# Exploring a nanobody's interface with a cupin protein

The nanobody in this document covers a patch of strands and loops on a cupin domain-containing protein from Longimicrobium sp. The patch includes a charged loop near the N-terminus, a loop rich in proline and histidine, several hydrophobic strand residues and the C-terminal tail. All structures and outcomes here come from a computer model and are plausible but untested predictions.

Target sequence: MKRLSADPPAARAERPSTAVLHDEANVRVIAFHLLPGQQVPPHHSAGTVLVHVVSGTGTLRGDGAEETLGPGESAVYAPGETHSIQCGEGGPLHFLAIISPRPG

Starting nanobody: QVQLVESGGGLVQAGGSLRLSCAASRSDLNFAFMGWYRQAPGKQRELVADISLKGRTIYADSVKGRFTIARDNAKNTAYLQMNSLKPEDTAVYYCNALEFGGRGEELWGQGTQVTVSS

Modelled complex:
């Protein structure tokens, strides 16, 4: 059993900050910390992507859908689905991306 | 694998100019962010300039008005034009890029030395 950190990576003014918490052939876990005005711009992954919001509010966009998620809420992107995550205006967004199988 | 290769560093007199280049080893990746960081001896690494895929730029206060970041998305290359160089700009300059669809992590170049003599 491996415990993963609940703390977000330190915020960065120039771009979203990231930290790889776990990296195995069958799963990668990445922590994200976004400030208001920042986004993870539209992109896709070869794997399934689970996004889990730890704190703050984010607008998640996928193919034909948009959802606003808060703490404890999750969304799943299918393999190859273009997605983006926009930080809400009310404060920082901390979320996890769990990707299976590991991309790249 | 993807590699970032810096070039254009060297020795220059105060008031001079240098242009740094950072080329990715693959031209088919669209880095969401590319940027330059620097580290002087005994100091922490600091942001110099950052540029998004859409061309939005952010500069450290210490270099505003003197340095300009640009990118050529077709070549997956970032440039840092450094004018009015000062001895305080002496550092190792690192290229950095962030891409989300592949590795999901930052990539760093090996660094290029910039030395500004008085």
């Amino acid at each position: 059993m491996k415990r993963l950190s609940a703390d977000p990576p330190a915020a960065r003014a120039e771009r979203p900050s990231t930290a790889v918490l776990h990296d195995e052939a069958n799963v990668r876990v990445i922590a994200f910390h976004l400030l208001p005005g920042q986004q993870v711009p539209p992109h896709h992954s070869a794997g399934t992507v689970l996004v889990h919001v730890v704190s703050g509010t984010g607008t998640l966009r996928g193919d034909g859908a948009e959802e606003t998620l808060g703490p404890g809420e999750s969304a799943v992107y299918a393999p190859g689905e273009t997605h983006s995550i926009q930080c809400g205006e009310g404060g920082p967004l901390h979320f996890l991306a769990i990707i299976s199988p590991r991309p790249g | 694998q993807v590699q970032l290769v810096e070039s254009g560093g060297g020795l220059v007199q105060a008031g001079g100019s240098l242009r740094l280049s950072c080329a990715a080893s693959r031209s088919d990746l669209n880095f969401a962010f590319m940027g330059w960081y620097r580290q002087a001896p005994g100091k922490q690494r600091e942001l110099v300039a950052d540029i998004s895929l859409k061309g939005r730029t952010i500069y450290a206060d210490s270099v505003k008005g003197r340095f300009t970041i640009a990118r050529d998305n077709a070549k997956n290359t970032a440039y840092l034009q450094m004018n009015s160089l000062k001895p305080e700009d002496t550092a190792v300059y690192y290229c950095n890029a962030l891409e989300f669809g592949g590795r999901g992590e930052e990539l760093w170049g090996q660094g290029t030395q910039v030395t500004v003599s008085s």

Residues are numbered sequentially along each chain, not by an antibody scheme. Every step mutates the baseline, the best nanobody so far, and is compared with it.

## Step 1: N96H

The nanobody's N96, in CDR3, forms a hydrogen bond with target R15. With histidine there, the design is far less likely to bind, by the model, which finds no reliable binding position. The ring is bulkier than an amide and may not fit beside the arginine. The baseline keeps N96.

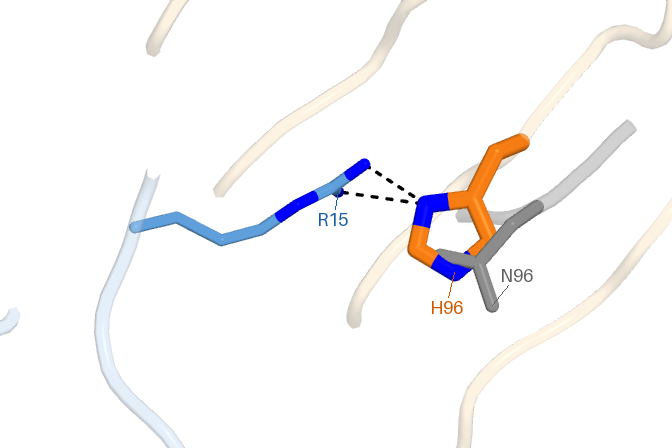
N96H beside target R15, with the old side chain in gray, the new one in orange and target residues in blue. Dashes in these pictures mark polar contacts in a single prediction; some don't hold up in repeat predictions, and the text doesn't count them.

## Step 2: D50Q

D50, in CDR2, lies against target E14 and forms a salt bridge with target R15. Changing it to glutamine leaves predicted binding about the same. Q50 touches both residues and hydrogen-bonds to the backbone of E14, while nanobody L98 settles against R15. These contacts may offset the lost salt bridge. With no clear gain, D50 stays.

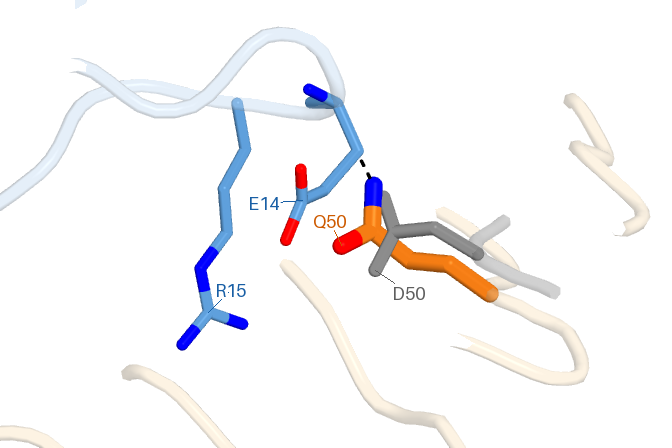
D50Q with target E14 and R15.

## Step 3: L98K

In CDR3, L98 only grazes target R15, P16 and T18. The lysine variant is much less likely to bind, and the model cannot place it with confidence. A positive charge so close to R15 is probably unwelcome, so even a lightly engaged position can be restrictive. The mutation is dropped.

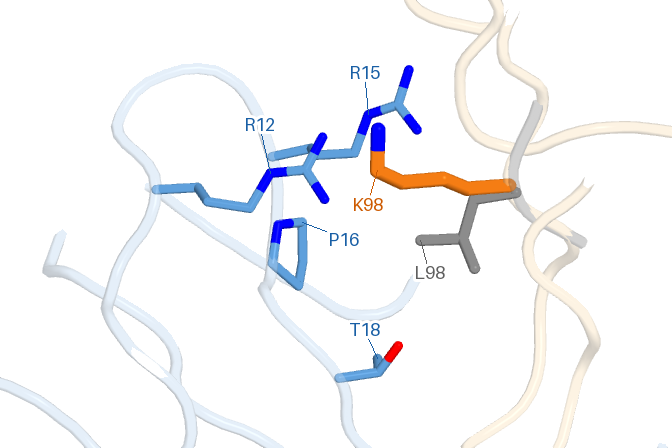
L98K laid onto the baseline's pose, with target R12, R15, P16 and T18.

## Step 4: G102K/G104D

Two CDR3 glycines change together. Nanobody G102 makes slight contact with target R28 and P103, and nanobody G104 with target T18, R28 and I30. The modelled interface improves greatly, and the double mutant becomes the baseline.

K102 forms a backbone-to-backbone hydrogen bond with the target's G104, and D104 rests against target I30. Elsewhere, nanobody L98 closes on target R15, E105 moves away from the like-charged target D23, and framework Y37 loses its hydrogen bond to target R12. Replacing glycines may steady the loop, and an acid suits the neighborhood of R28, but neither mutation can be credited alone.

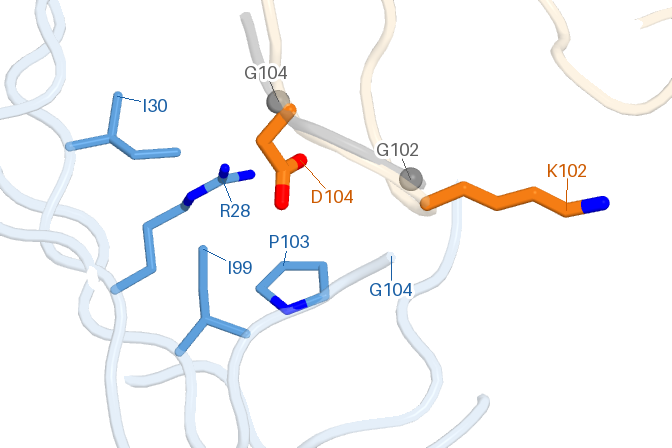
G102K/G104D with target R28, I30, I99, P103 and G104.

## Step 5: G35W/R56N

G35 in CDR1 just reaches target R15, and R56 in CDR2 brushes target G37. Mutating both makes binding far less likely, by the model, and no dependable complex emerges. Tryptophan may need more room than glycine leaves near R15, though a contribution from R56N cannot be excluded. Neither mutation is kept.

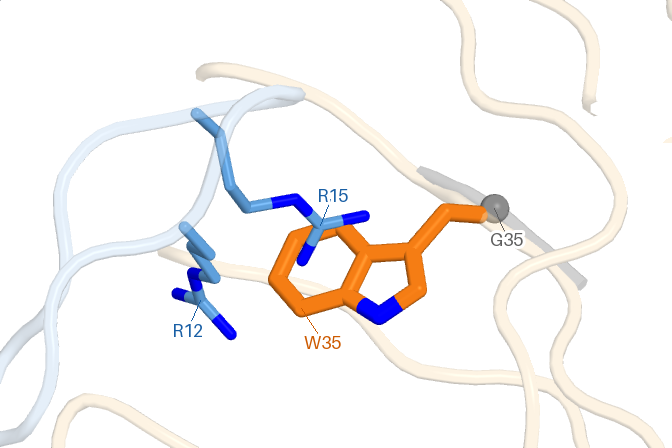
G35W laid onto the baseline's pose, with target R12 and R15.

## Step 6: K102R

The nanobody's K102 bonds through its backbone to the backbone of target G104. With arginine in its place, the design is predicted to bind more weakly. That hydrogen bond survives, but neighboring nanobody R103 now sits close to target R28. Repulsion between those two arginines may explain why such a conservative mutation has a cost. K102 remains.

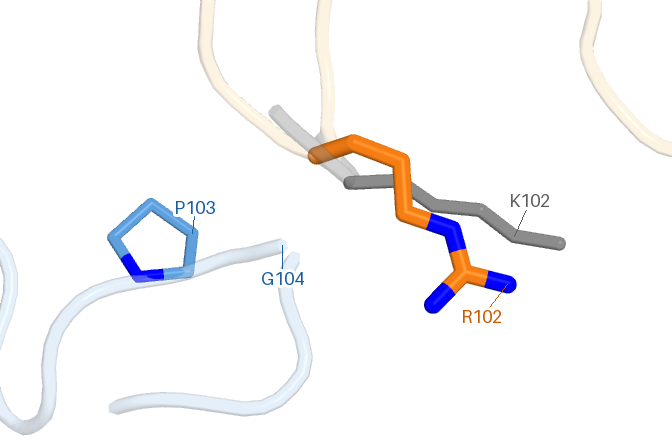
K102R with target P103 and G104.

## Step 7: N96Y

Here tyrosine replaces N96, the CDR3 residue that hydrogen-bonds to target R15. The modelled interface deteriorates sharply, leaving no trustworthy arrangement of the two proteins. Histidine and tyrosine can both form hydrogen bonds, so their shared result suggests that this site needs a compact side chain as well as a polar one. N96 is retained.

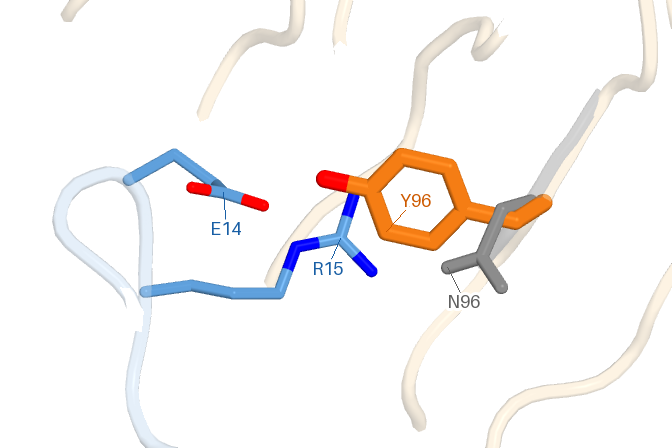
N96Y laid onto the baseline's pose, with target E14 and R15.

## Step 8: I58V

I58, in CDR2, leans against target E14. Shortening it to valine makes no appreciable difference to the modelled interface. V58 still reaches E14, and nanobody R56 gains a hydrogen bond to the backbone of target G37. Isoleucine's extra carbon appears to matter little, and the baseline is unchanged.

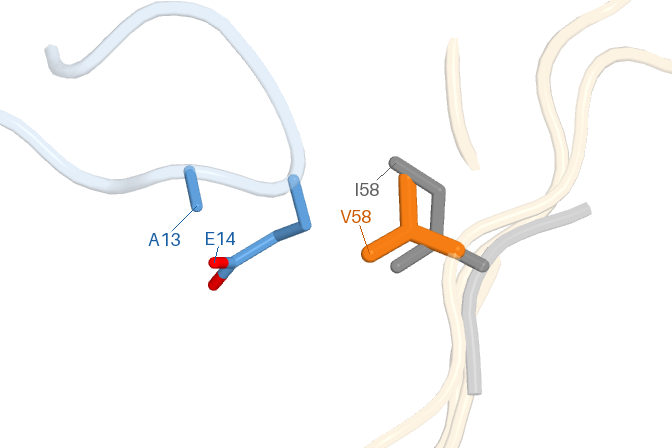
I58V with target A13 and E14.

## Step 9: D50I/R103Y

Nanobody D50 touches target E14 and pairs its charge with R15, while R103 in CDR3 makes a backbone hydrogen bond to target R28. Weaker binding is predicted for the double mutant.

I50 contacts E14 and R15 without a salt bridge. Y103 keeps the backbone bond and meets target G104, and nanobody D104 meets target P103. Unlike glutamine, isoleucine offers the charged loop no polar group, which could account for the decline, but the two mutations are not separated. Both are discarded.

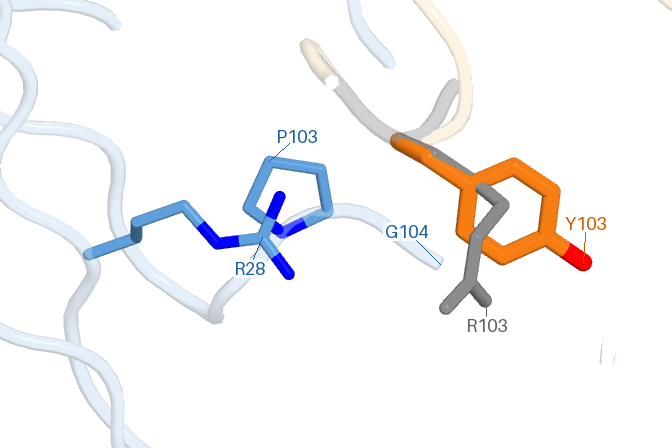
R103Y with target R28, P103 and G104.

## Step 10: F33Q/E105Y

F33, in CDR1, lies against target R15 and P16, whereas E105 in CDR3 has only marginal contact with target R28. By the model, this variant is far less likely to bind, and its placement is uncertain. Losing an aromatic contact or an acid near an arginine could each be responsible. The baseline stands.

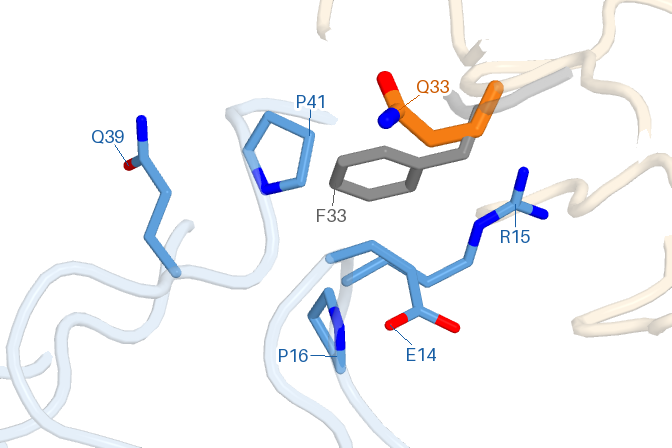
F33Q with target E14, R15, P16, Q39 and P41.

## Step 11: F33Q

This step changes only F33, the nanobody's ring against target R15 and P16. The modelled interface again deteriorates severely, with no settled binding position. F33Q is therefore enough to produce a loss like that of step 10, and the effect of E105Y remains unknown. Glutamine probably cannot replace the flat, nonpolar face that phenylalanine offers to arginine and proline. F33 stays.

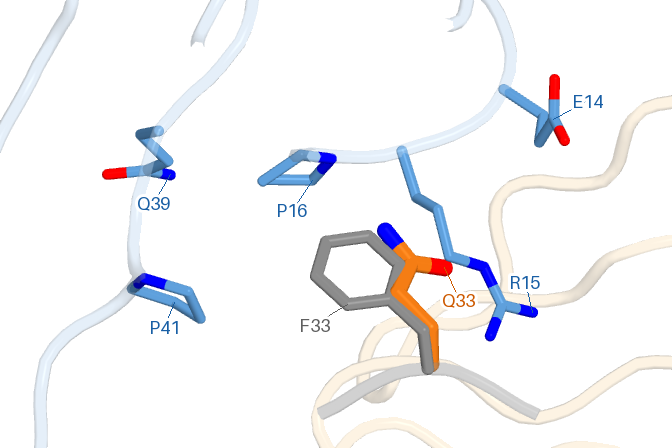
F33Q on its own, with target E14, R15, P16, Q39 and P41.

## Step 12: D28N

The nanobody's D28, in CDR1, has no persistent contact with the target. The asparagine variant is predicted to bind more tightly and becomes the baseline. N28 makes no lasting contact either, but nanobody K102 gains a backbone hydrogen bond to target R28. Removing a charge may act indirectly on the loops, although the contacts do not show how.

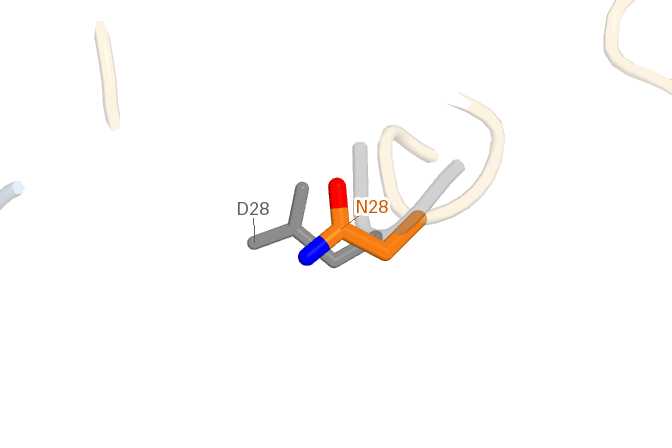
D28N, with no target residue close enough to be drawn.

## Step 13: D104L

In the current baseline, nanobody D104 lies against target R28 and I30 and forms a salt bridge with R28. Leucine here is predicted to bind much more weakly. L104 reaches the hydrophobic target residues I30 and I99, but the salt bridge is gone, as is the backbone bond from nanobody K102 to R28. The polar links to R28 seem to be worth more than added hydrophobic contact. D104 is kept.

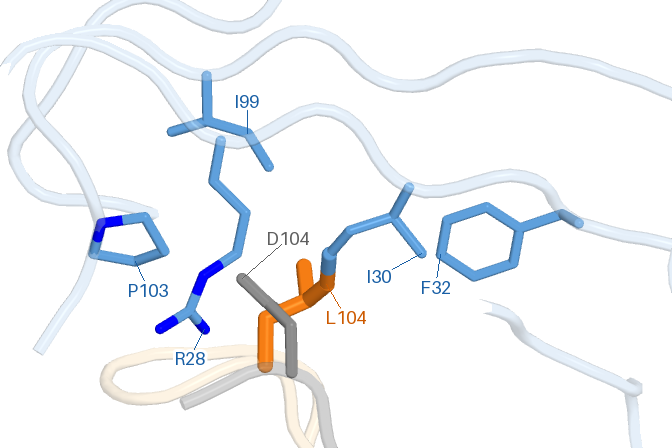
D104L with target R28, I30, F32, I99 and P103.

## Step 14: F33W

Tryptophan now replaces nanobody F33, which contacts target R15 and P16. Binding becomes far less likely, by the model, and no convincing complex forms. Together with F33Q, this suggests that the site needs both a nonpolar face and the right size, with the double ring probably too large. The baseline keeps phenylalanine.

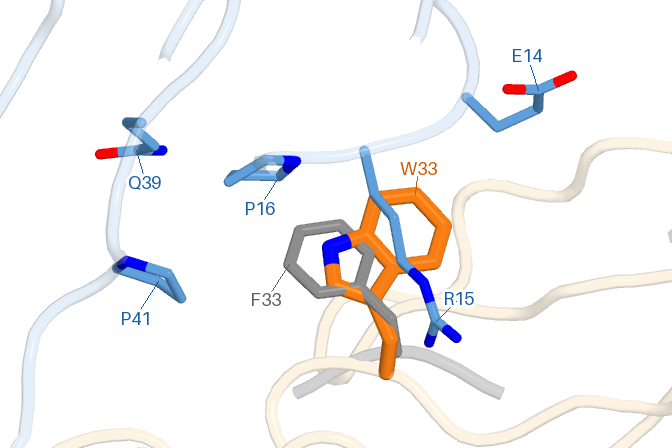
F33W with target E14, R15, P16, Q39 and P41.

## Step 15: D50P

Nanobody D50, which touches target E14 and forms a salt bridge with R15, becomes proline. The modelled interface deteriorates drastically, and the nanobody has no well-defined position. Charge loss alone is an unlikely cause, since glutamine is tolerated. More probably, proline distorts the strand leading into CDR2 while offering no polar substitute. The mutation is set aside.

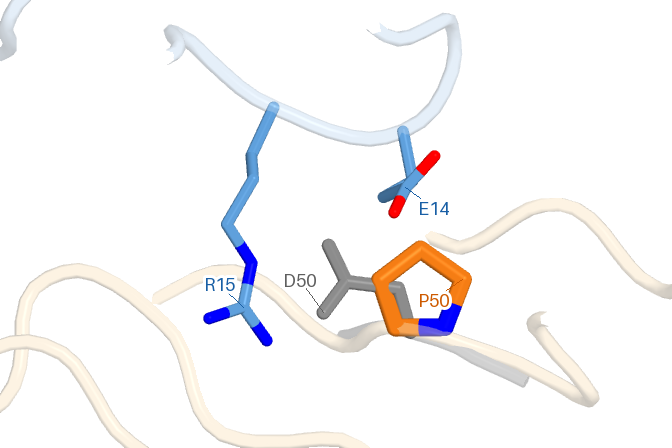
D50P laid onto the baseline's pose, with target E14 and R15.

## Step 16: G101N

G101, in CDR3, makes a backbone hydrogen bond with target S45. Much weaker binding is predicted with asparagine. N101 touches target H43 and hydrogen-bonds to the backbone of H44, but the S45 bond is absent and nanobody D104 loses its salt bridge with target R28. Glycine may permit a loop shape that keeps D104 in place. G101 remains.

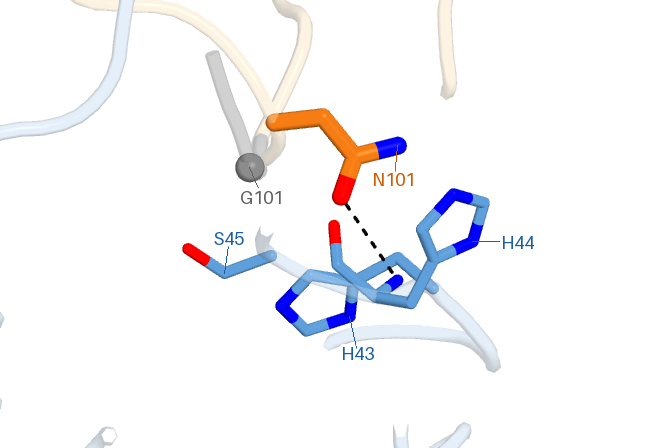
G101N with target H43, H44 and S45.

## Step 17: N30R

Nanobody N30, in CDR1, has no consistent contact with the target. With arginine, the modelled interface improves, and the mutation is carried forward. The longer side chain just reaches target P42 and H43. It may extend the edge of the interface, but such light contact does not fully explain the gain.

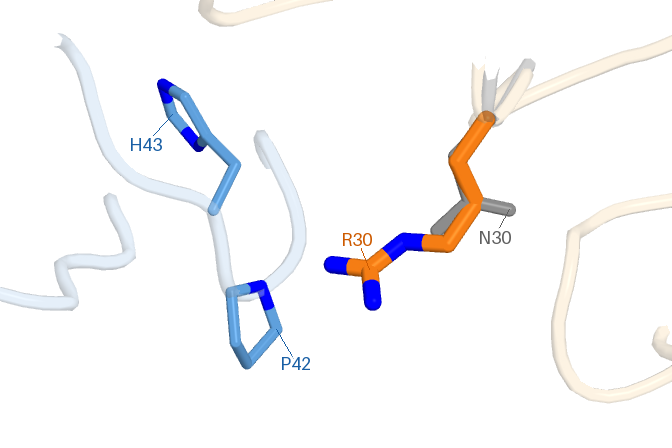
N30R with target P42 and H43.

## The final design

The best design overall carries D28N/N30R/G102K/G104D. It is predicted to bind much more tightly than the starting nanobody, and the model is confident in its interface.

Final nanobody: QVQLVESGGGLVQAGGSLRLSCAASRSNLRFAFMGWYRQAPGKQRELVADISLKGRTIYADSVKGRFTIARDNAKNTAYLQMNSLKPEDTAVYYCNALEFGKRDEELWGQGTQVTVSS

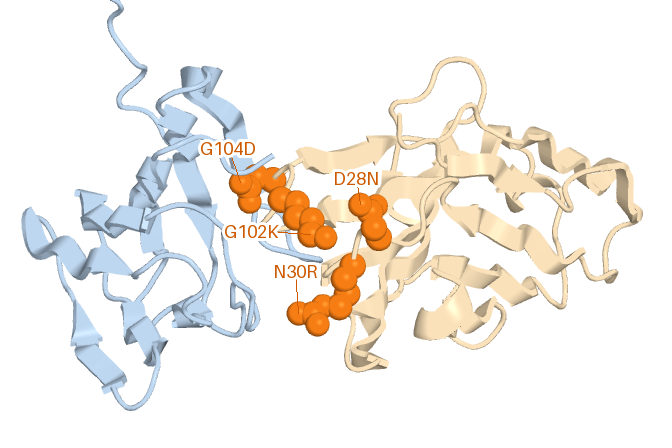
The whole final complex, with the target in pale blue, the nanobody in pale orange and the side chains that differ from the start as orange spheres.

## What this target wants from a binder

The predictions favor a close fit around target E14 and R15. On the nanobody, that means phenylalanine at 33, a compact hydrogen-bonding asparagine at 96 and an uncharged leucine at 98. Position 50 accepts aspartate or glutamine, and 58 accepts isoleucine or valine. Nanobody Y37 and L47 also contact E14, and E106 forms salt bridges with target R12 and R15, though these three positions are never varied.

Target R28 is the other focus. The model favors an acid at nanobody 104 to pair with it, backbone hydrogen bonds from 102 and 103, lysine over arginine at 102, and glycine at 101. Nanobody F100, also never varied, lies against target T18, F32, V40, P41 and H43. At the periphery, asparagine at 28 and arginine at 30 help despite little or no direct contact.

The predictions argue against rings at nanobody 96, glutamine or tryptophan at 33, lysine at 98 and proline at 50. They also disfavor new contacts that come at the expense of the salt bridge to target R28.